The target is the leucine-responsive regulatory protein from Nocardiaceae.

Target sequence: MDDVSRRVELDDTDRRILAELTADGRVSMRVLADRLNLSRAHTYTRVDRLKDAGVIERFTVQVDHGASGLGTSAFIALSIRQDSWRSVSEGLRSMEFVDHFSLLGGDFDVLVLIRTPDNESLRQVVLEGLQSLDGVRATRTWLIFDEDRGGLGRTAPPTER

Starting minibinder sequence: ERIVFEIRNPNIEEGIDRLKRLKEESDDRAAKEIEFAIDLLKLYLESGSDNDFDFVIVFREDR

The predicted pose of the binder on its target:
């Protein structure tokens, strides 16, 4: 049995389900089914399949970080030693104020999005957190003065004909 | 148009001075952003850290 060959193929209905749930994760199966012109049973089966396949990872909330007390945000680029990715990534996963991070190819190795209550917390995260991780050589900080969310996932892609 | 500041340790104090001059020529919105950056840089300066870090701070050109 080859696990690589068993991934889920998504059809238009699956993509519409994902778009609806992306827009409102609390939508009931009844409302979702009505919007899709499907039975509740059929809709439940599709959602369950998407969850079992890992296409739906989990249900959570989207938070306005400023309103929740995290008013300072920055992108931090890290330069790290070539063989330090495992230890650096483990450190990043444990840090309270790290929103997400990505391994990059290019002039720097890791891009980290940090959200903190204030400038003092940001300084502590960078100098006492990031700079103290074994393998981190240098940091470059971009302050975020404004940000907005893109439309990813809120509409189903058009079906090609 | 954008104004780009690159401010690198150990030249933080010079960077603060440059930002203070920009603030004097800026409208209220830009001045708040600049003051926020100055406040952060002062905290780094006060830390006395010898670590390799820098900042890229981008402001919209004041018209």
């Amino acid at each position: 049995m080859d696990d690589v060959s068993r991934r889920v193929e998504l059809d238009d209905t699956d993509r519409r389900i994902l778009a609806e749930l992306t827009a409102d994760g609390r939508v009931s199966m009844r409302v979702l089914a009505d919007r899709l012109n499907l039975s509740r049973a059929h809709t439940y089966t599709r959602v369950d399949r998407l969850k079992d396949a890992g296409v739906i990872e989990r249900f959570t909330v989207q938070v306005d970080h400023g309103a929740s007390g995290l008013g300072t945000s920055a992108f931090i680029a890290l330069s790290i030693r070539q063989d330090s990715w495992r230890s650096v990534s483990e450190g990043l996963r444990s840090m309270e104020f790290v929103d997400h991070f990505s391994l990059l190819g290019g002039d720097f190795d890791v891009l980290v999005l940090i959200r903190t209550p204030d400038n003092e917390s940001l300084r502590q995260v960078v100098l006492e957190g990031l700079q103290s991780l074994d393998g981190v050589r240098a940091t470059r900080t971009w302050l975020i003065f404004d940000e907005d969310r893109g439309g990813l996932g809120r509409t189903a892609p058009p079906t090609e004909r | 148009e954008r104004i780009v500041f690159e401010i690198r340790n150990p030249n933080i104090e010079e960077g603060i001075d440059r930002l203070k001059r920009l603030k004097e020529e800026s409208d209220d919105r830009a001045a708040k952003e600049i003051e926020f950056a100055i406040d952060l840089l002062k905290l780094y300066l006060e830390s006395g850290s010898d670590n390799d870090f820098d900042f890229v701070i981008v402001f919209r050109e004041d018209r």

All complexes here are modeled, and the binding outcomes drawn from them are predictions, not measurements.

The first variant, F36→K/S47→N in the binder's second helix, scores far below the starting design. F36 rests against target T72, N119, L143 and F145, and S47 against target R123. The variant cannot be placed reliably, perhaps because a charged lysine suits the largely nonpolar surroundings of F36 poorly.

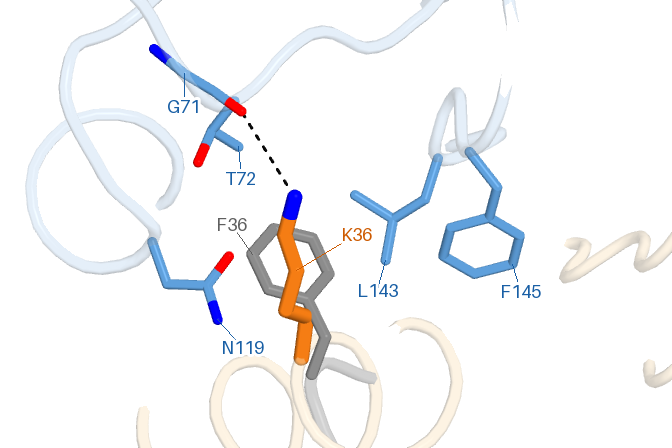
F36→K is shown with the old side chain in gray, the new one in orange and target residues, including T72, N119, L143 and F145, in blue. The close-ups each come from a single predicted structure, whose polar contacts are dashed; the text follows the consensus of the predictions, so the two can differ.

D52→N/V56→R is much less likely to bind, by the model. The binder's second strand pairs with a target strand, with main-chain hydrogen bonds from D52, in the preceding loop, to target T139 and from V56 to target T141. V56 also lies against target R140 and W142, so an arginine there could meet charge repulsion, although the variant's position is too uncertain to tell.

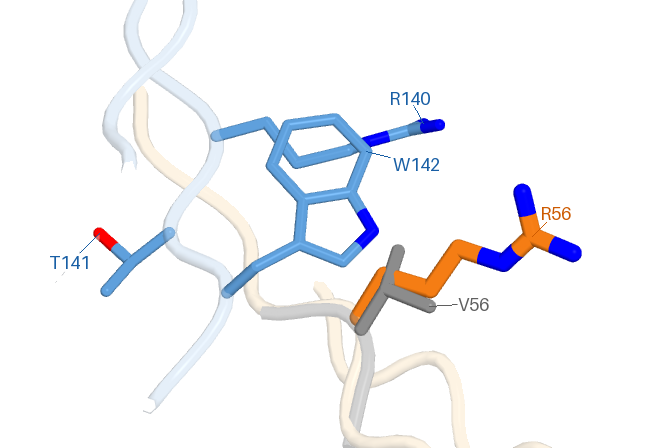
V56→R is shown with target R140, T141 and W142.

Y44→D/F55→Y also scores far below the start. Helix residue Y44 covers target R123, V126 and L127, while strand residue F55 contacts target T141. No dependable arrangement emerges. Trading a ring for a short carboxylate beside valine and leucine is a plausible cause, and the added hydroxyl at 55 may contribute.

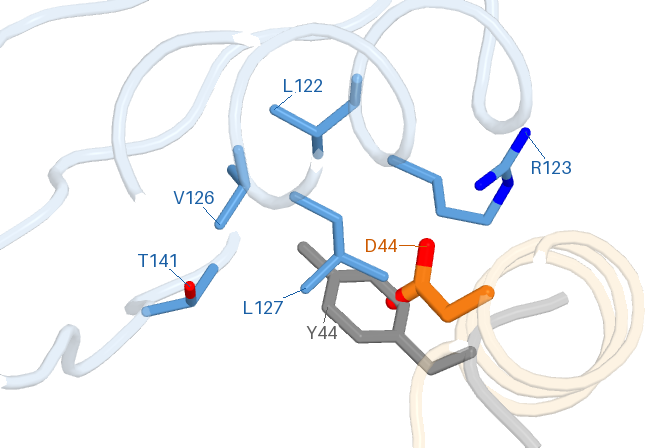
Y44→D, laid onto the earlier design's pose, is shown with target L122, R123, V126, L127 and T141.

With S47→D/V58→E, predicted binding is again much less likely. S47 adjoins target R123, and strand residue V58 only grazes target F145. Aspartate could in principle pair with the arginine, but the model settles on no clear complex, and the original contacts do not explain so large a loss.

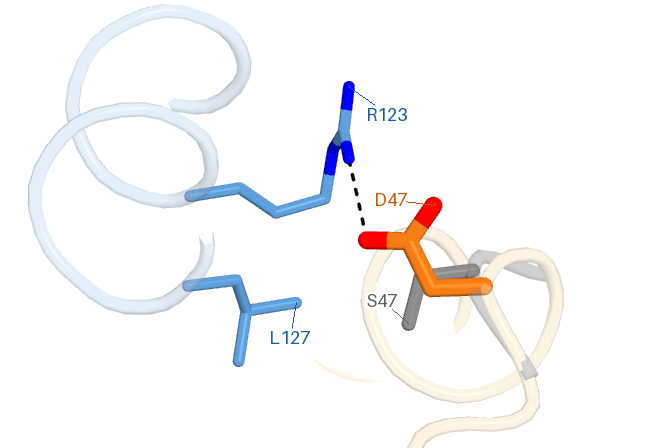
S47→D is shown with target R123 and L127.

N51→T/I57→F scores above the start and becomes the incumbent. In the binder loop, T51 retains the asparagine's contact with target Q131 and adds a hydrogen bond to it. On the strand, I57 lay against target F145, whereas F57 meets target L143. Either the polar bond or the larger nonpolar side chain could account for the gain.

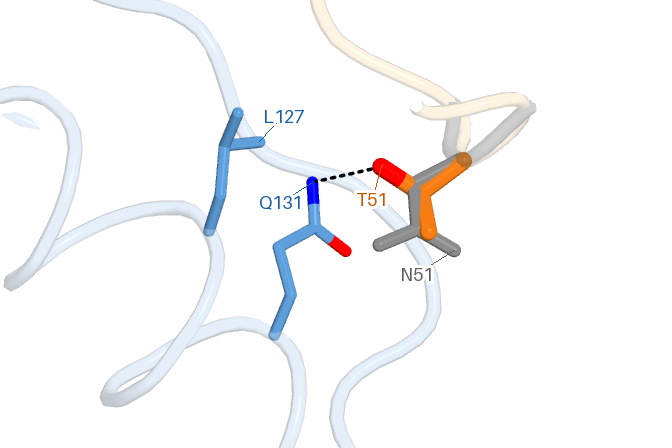
N51→T is shown with target L127 and Q131.

S47→E/T51→V scores below the incumbent. E47 turns a marginal contact into a salt bridge with target R123, but also approaches the like-charged target E128. V51 reaches target R137 and A138 yet lacks the hydroxyl to bond with target Q131. Binder Y44 also loses target V126, and binder S49 exchanges its contact with target L127 for a bond to Q131. The gains apparently do not offset the losses.

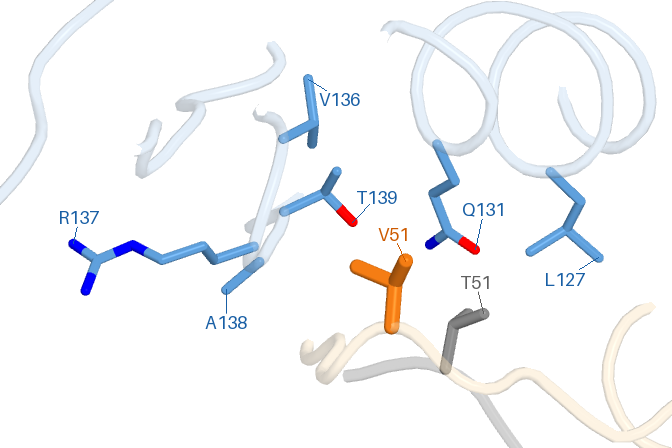
T51→V is shown with target L127, Q131, R137 and A138.

The model rates E6→D/A37→D much less likely to bind. E6, on the first strand, only skims target R140, and helix residue A37 sits at the edge of target L143. The variant has no well-defined placement. A charge beside that leucine may be costly, and aspartate also favors helices less than alanine does.

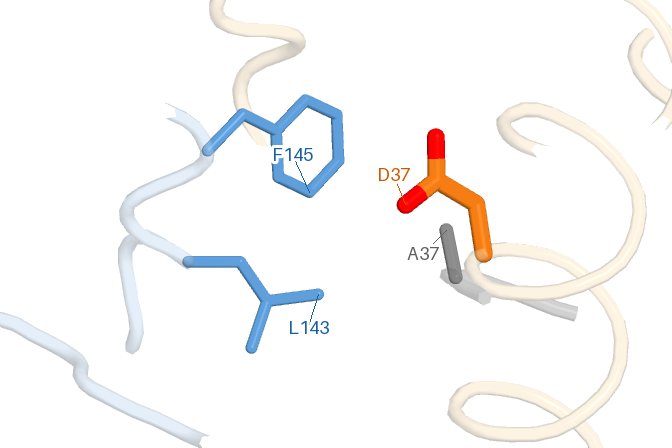
A37→D is shown with target L143 and F145.

S49→Q/D54→N/F55→L falls far below the incumbent. In the incumbent, loop residue S49 contacts target L127, D54 forms a salt bridge with target R140 and main-chain bonds with target T139 and T141, and F55 leans on T141. The edits remove a charge and a ring and lengthen a loop side chain, but without a trustworthy complex the loss cannot be assigned.

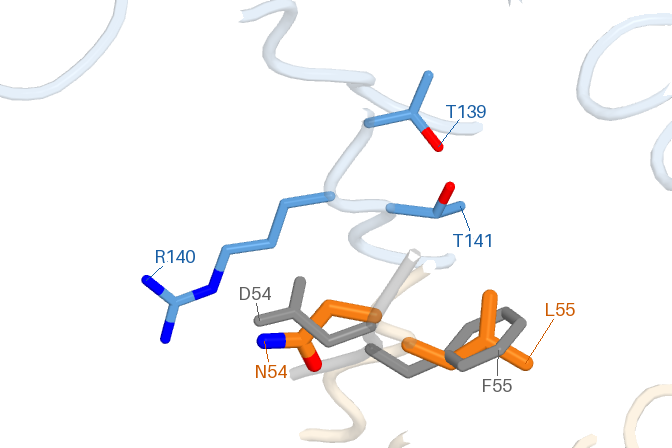
D54→N and F55→L are shown with target T139, R140 and T141.

E33→D/F36→H is more likely to bind, by the model, and is carried forward. Both edits lie in the second helix. D33 keeps the glutamate's contact with target F145. H36 gives up target T72, but stays against target L143, touches F145 and hydrogen-bonds to target N119. A ring with polar atoms may suit this mixed surface, though the two edits are not tested separately.

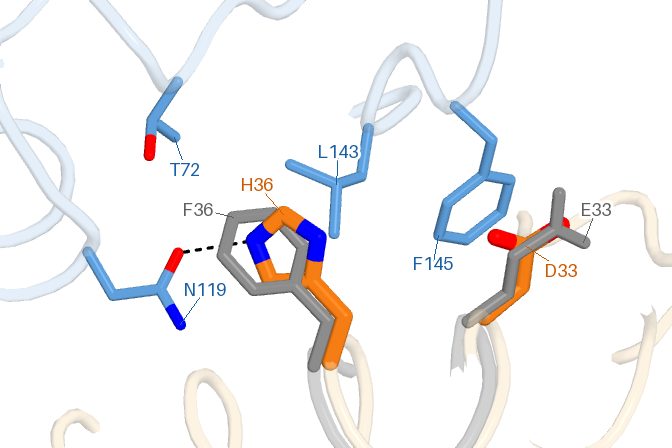
F36→H and E33→D are shown with target T72, N119, L143 and F145.

S47→D/F55→Q scores far below the new incumbent and yields no reliable complex. S47 makes only light contact with target R123 and L127, while F55 rests on target T141. A polar glutamine may be a poor substitute for that ring, but S47→D appeared in an earlier large loss and is also suspect.

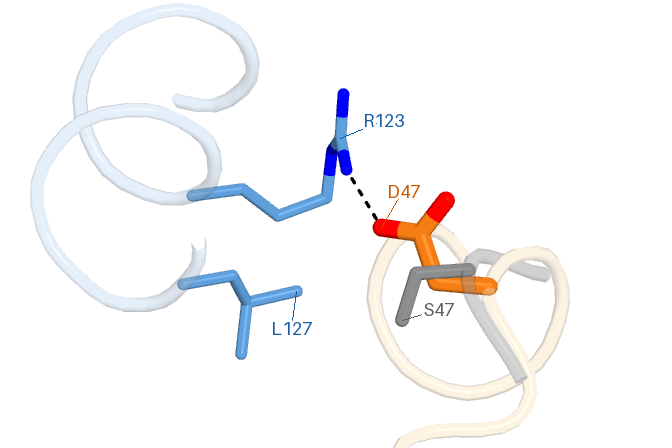
S47→D is shown with target R123 and L127.

I3→L/Y44→F/D54→S scores above the incumbent and replaces it. Position 3, on the first strand, has no persistent target contact before or after. F44 covers target R123, V126 and L127 as tyrosine did, so the hydroxyl seems dispensable. S54 preserves the main-chain bonds to target T139 and T141 but gives up the salt bridge with target R140, which binder E6 now takes over. Binder T51 gains close contact with target Q131, while binder H36 loses target F145. No single edit can be credited.

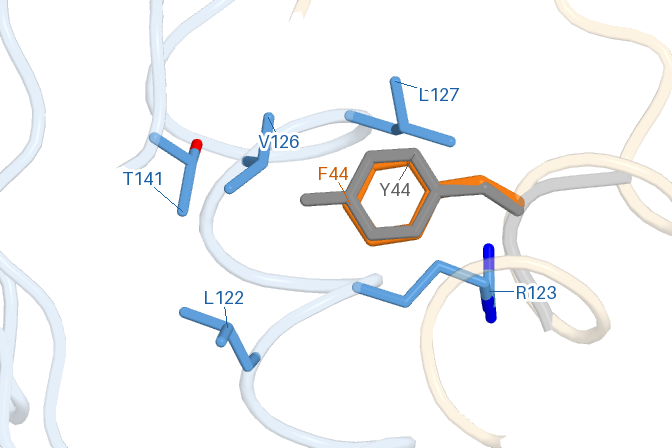
Y44→F is shown with target L122, R123, V126, L127 and T141.

R29→K/S47→A/S54→D is less likely to bind, by the model. Neither side chain at helix position 29 engages the target consistently, and A47 brushes target R123 and L127 much as serine does. D54 restores its salt bridge with target R140, while the one between binder R60 and target D146 disappears.

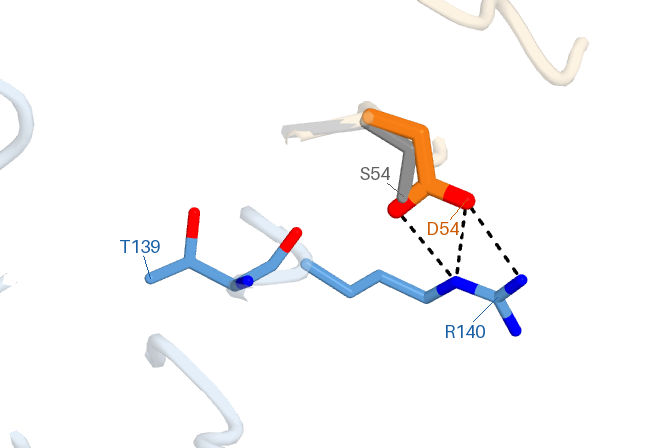
S54→D is shown with target T139 and R140.

S47→A/S54→D likewise scores below the incumbent, with the same exchange of salt bridges. R29→K is therefore not needed for the loss. Pairing binder position 54 with target R140 appears to bring no net benefit here, although removal of the hydroxyl at 47 could be responsible for the decline.

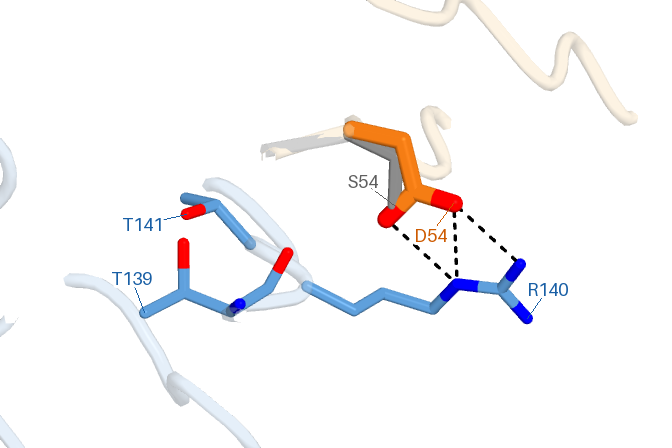
S54→D is shown with target T139, R140 and T141.

For D52→P/S54→D, the score drops far below the incumbent's. P52 keeps the main-chain bond to target T139 but loses the aspartate's contact with target A138 and its hydrogen bond to target Q131. D54 again pairs with target R140, and binder S47 gains a bond to target R123. Proline may constrain the loop unfavorably just where it enters the strand.

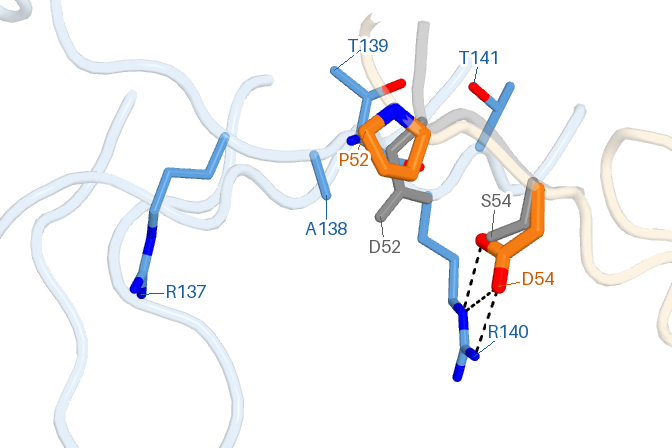
D52→P and S54→D are shown with target R137, A138, T139, R140 and T141.

S49→T/D52→P is also much less likely to bind, by the model. T49 stays against target L127 and adds a hydrogen bond to target Q131. This time P52 retains the bonds to both Q131 and target T139, yet still loses target A138. The large decline thus occurs without S54→D and with the Q131 bond intact, which points to the proline itself.

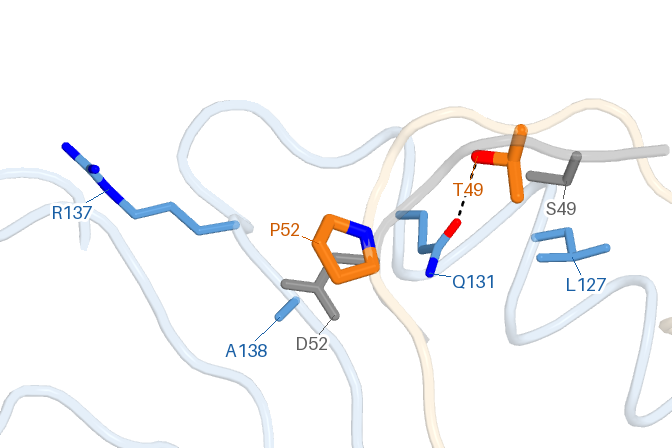
D52→P and S49→T are shown with target L127, Q131, R137 and A138.

R29→K/D52→P/S54→D scores far below the incumbent. K29 stays clear of the interface, D54 pairs with target R140, and P52 loses target Q131 and A138. Binder S47, S49 and T51 pick up new interactions, but S49 leaves target L127 and binder R60 loses target D146. The shared proline remains the likeliest cause.

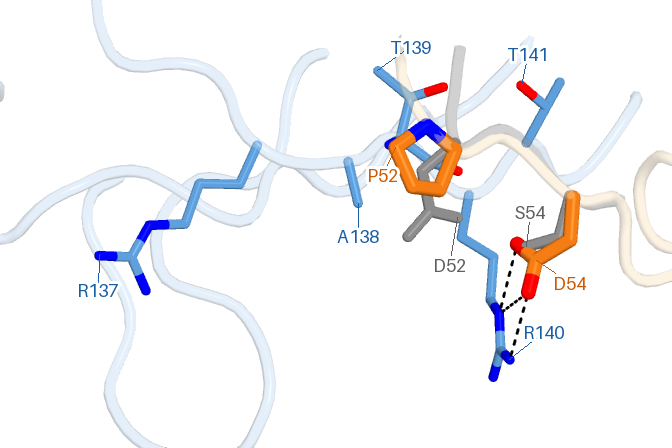
D52→P and S54→D are shown with target R137, A138, T139, R140 and T141.

The helix edits D33→L/F44→L make predicted binding much less likely. D33 borders target F145, and F44 spans target R123, V126 and L127. Although both replacements are nonpolar, the model finds no convincing placement. Leucine may be too small to stand in for the ring at 44, but the edit at 33 could also matter.

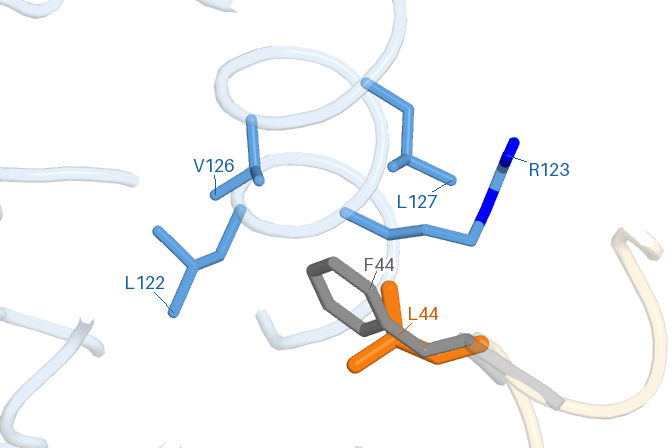
F44→L is shown with target L122, R123, V126 and L127.

E6→T/L40→P scores below the incumbent. T6 cannot keep the salt bridge with target R140, which instead hydrogen-bonds to binder S54. L40 reaches target N119, L122 and L143, whereas P40 meets only N119. Binder H36 loses its bonds to N119 and binder D33 leaves target F145, consistent with proline disturbing the helix.

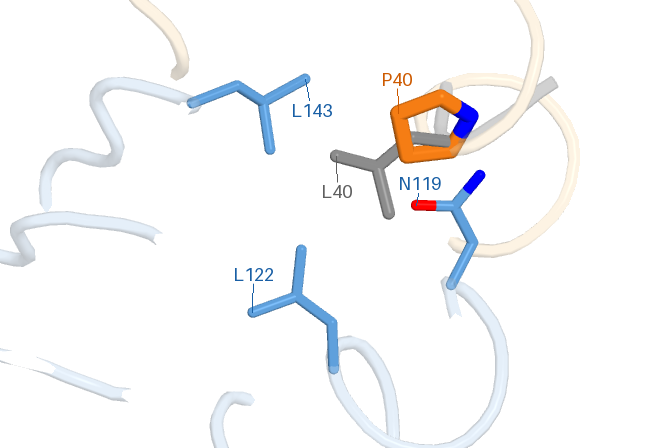
L40→P is shown with target N119, L122 and L143.

A37→L/V56→L is much less likely to bind, by the model. L37 makes fuller contact with target L143, and L56 retains valine's contacts with target R140 and W142 and its main-chain bond to target T141. However, binder F57, F59 and R60 lose target L143, F145 and D146, respectively. The added bulk may push the end of the binder strand away.

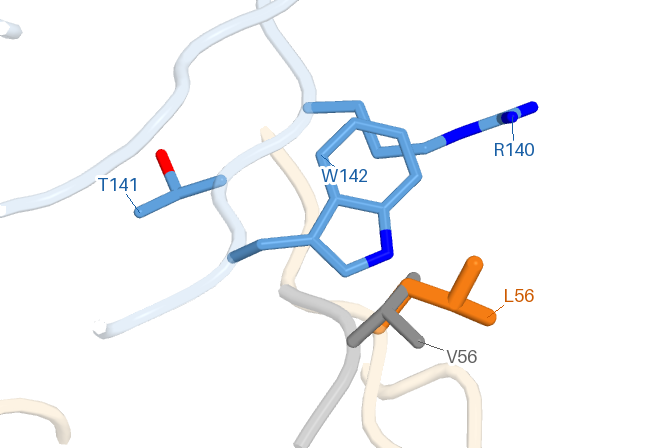
V56→L is shown with target R140, T141 and W142.

The best design overall combines N51→T/I57→F, E33→D/F36→H and I3→L/Y44→F/D54→S. It scores far above the start, and its interface is modeled with confidence.

Final sequence: ERLVFEIRNPNIEEGIDRLKRLKEESDDRAAKDIEHAIDLLKLFLESGSDTDFSFVFVFREDR

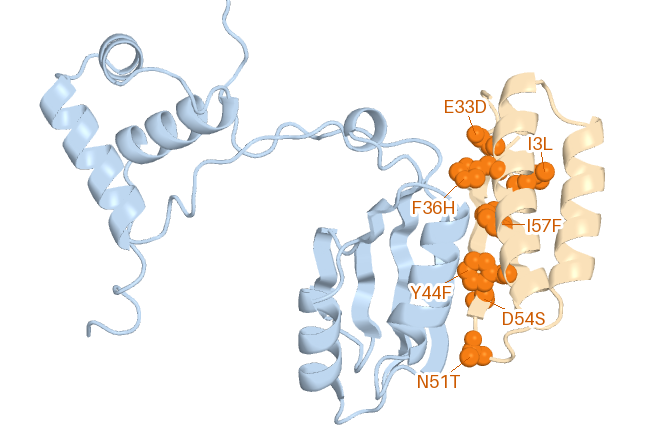
The whole final complex is shown with the target in pale blue, the binder in pale orange and side chains that differ from the start as orange spheres.

For this target, the predictions favor a binder that pairs a strand with target T139 and T141 and lays a helix along target N119 to L127. On that strand, binder position 54 works through its main chain, so serine suffices. The favored design has V56 against target R140 and W142, and phenylalanines at 53, 55, 57 and 59 against target L127, T141, L143 and F145.

On the binder helix, the predictions favor histidine at 36 for target N119 and L143, leucines at 40 and 43, and an aromatic ring at 44 over target V126 and L127, with D33 beside target F145 and small residues at 37 and 47. The binder loop is best served by a hydroxyl-bearing T51 near target Q131 and by D52 against target A138. Binder E6 and R60 supply salt bridges to target R140 and D146.

Because edits are tested in groups, the cautions are inferences. Proline at 52 is the most consistently disfavored. Others to avoid are proline at 40, charges at 36, 37, 44 or 56, acids at 47, replacement of F55, and extra bulk at 37 or 56.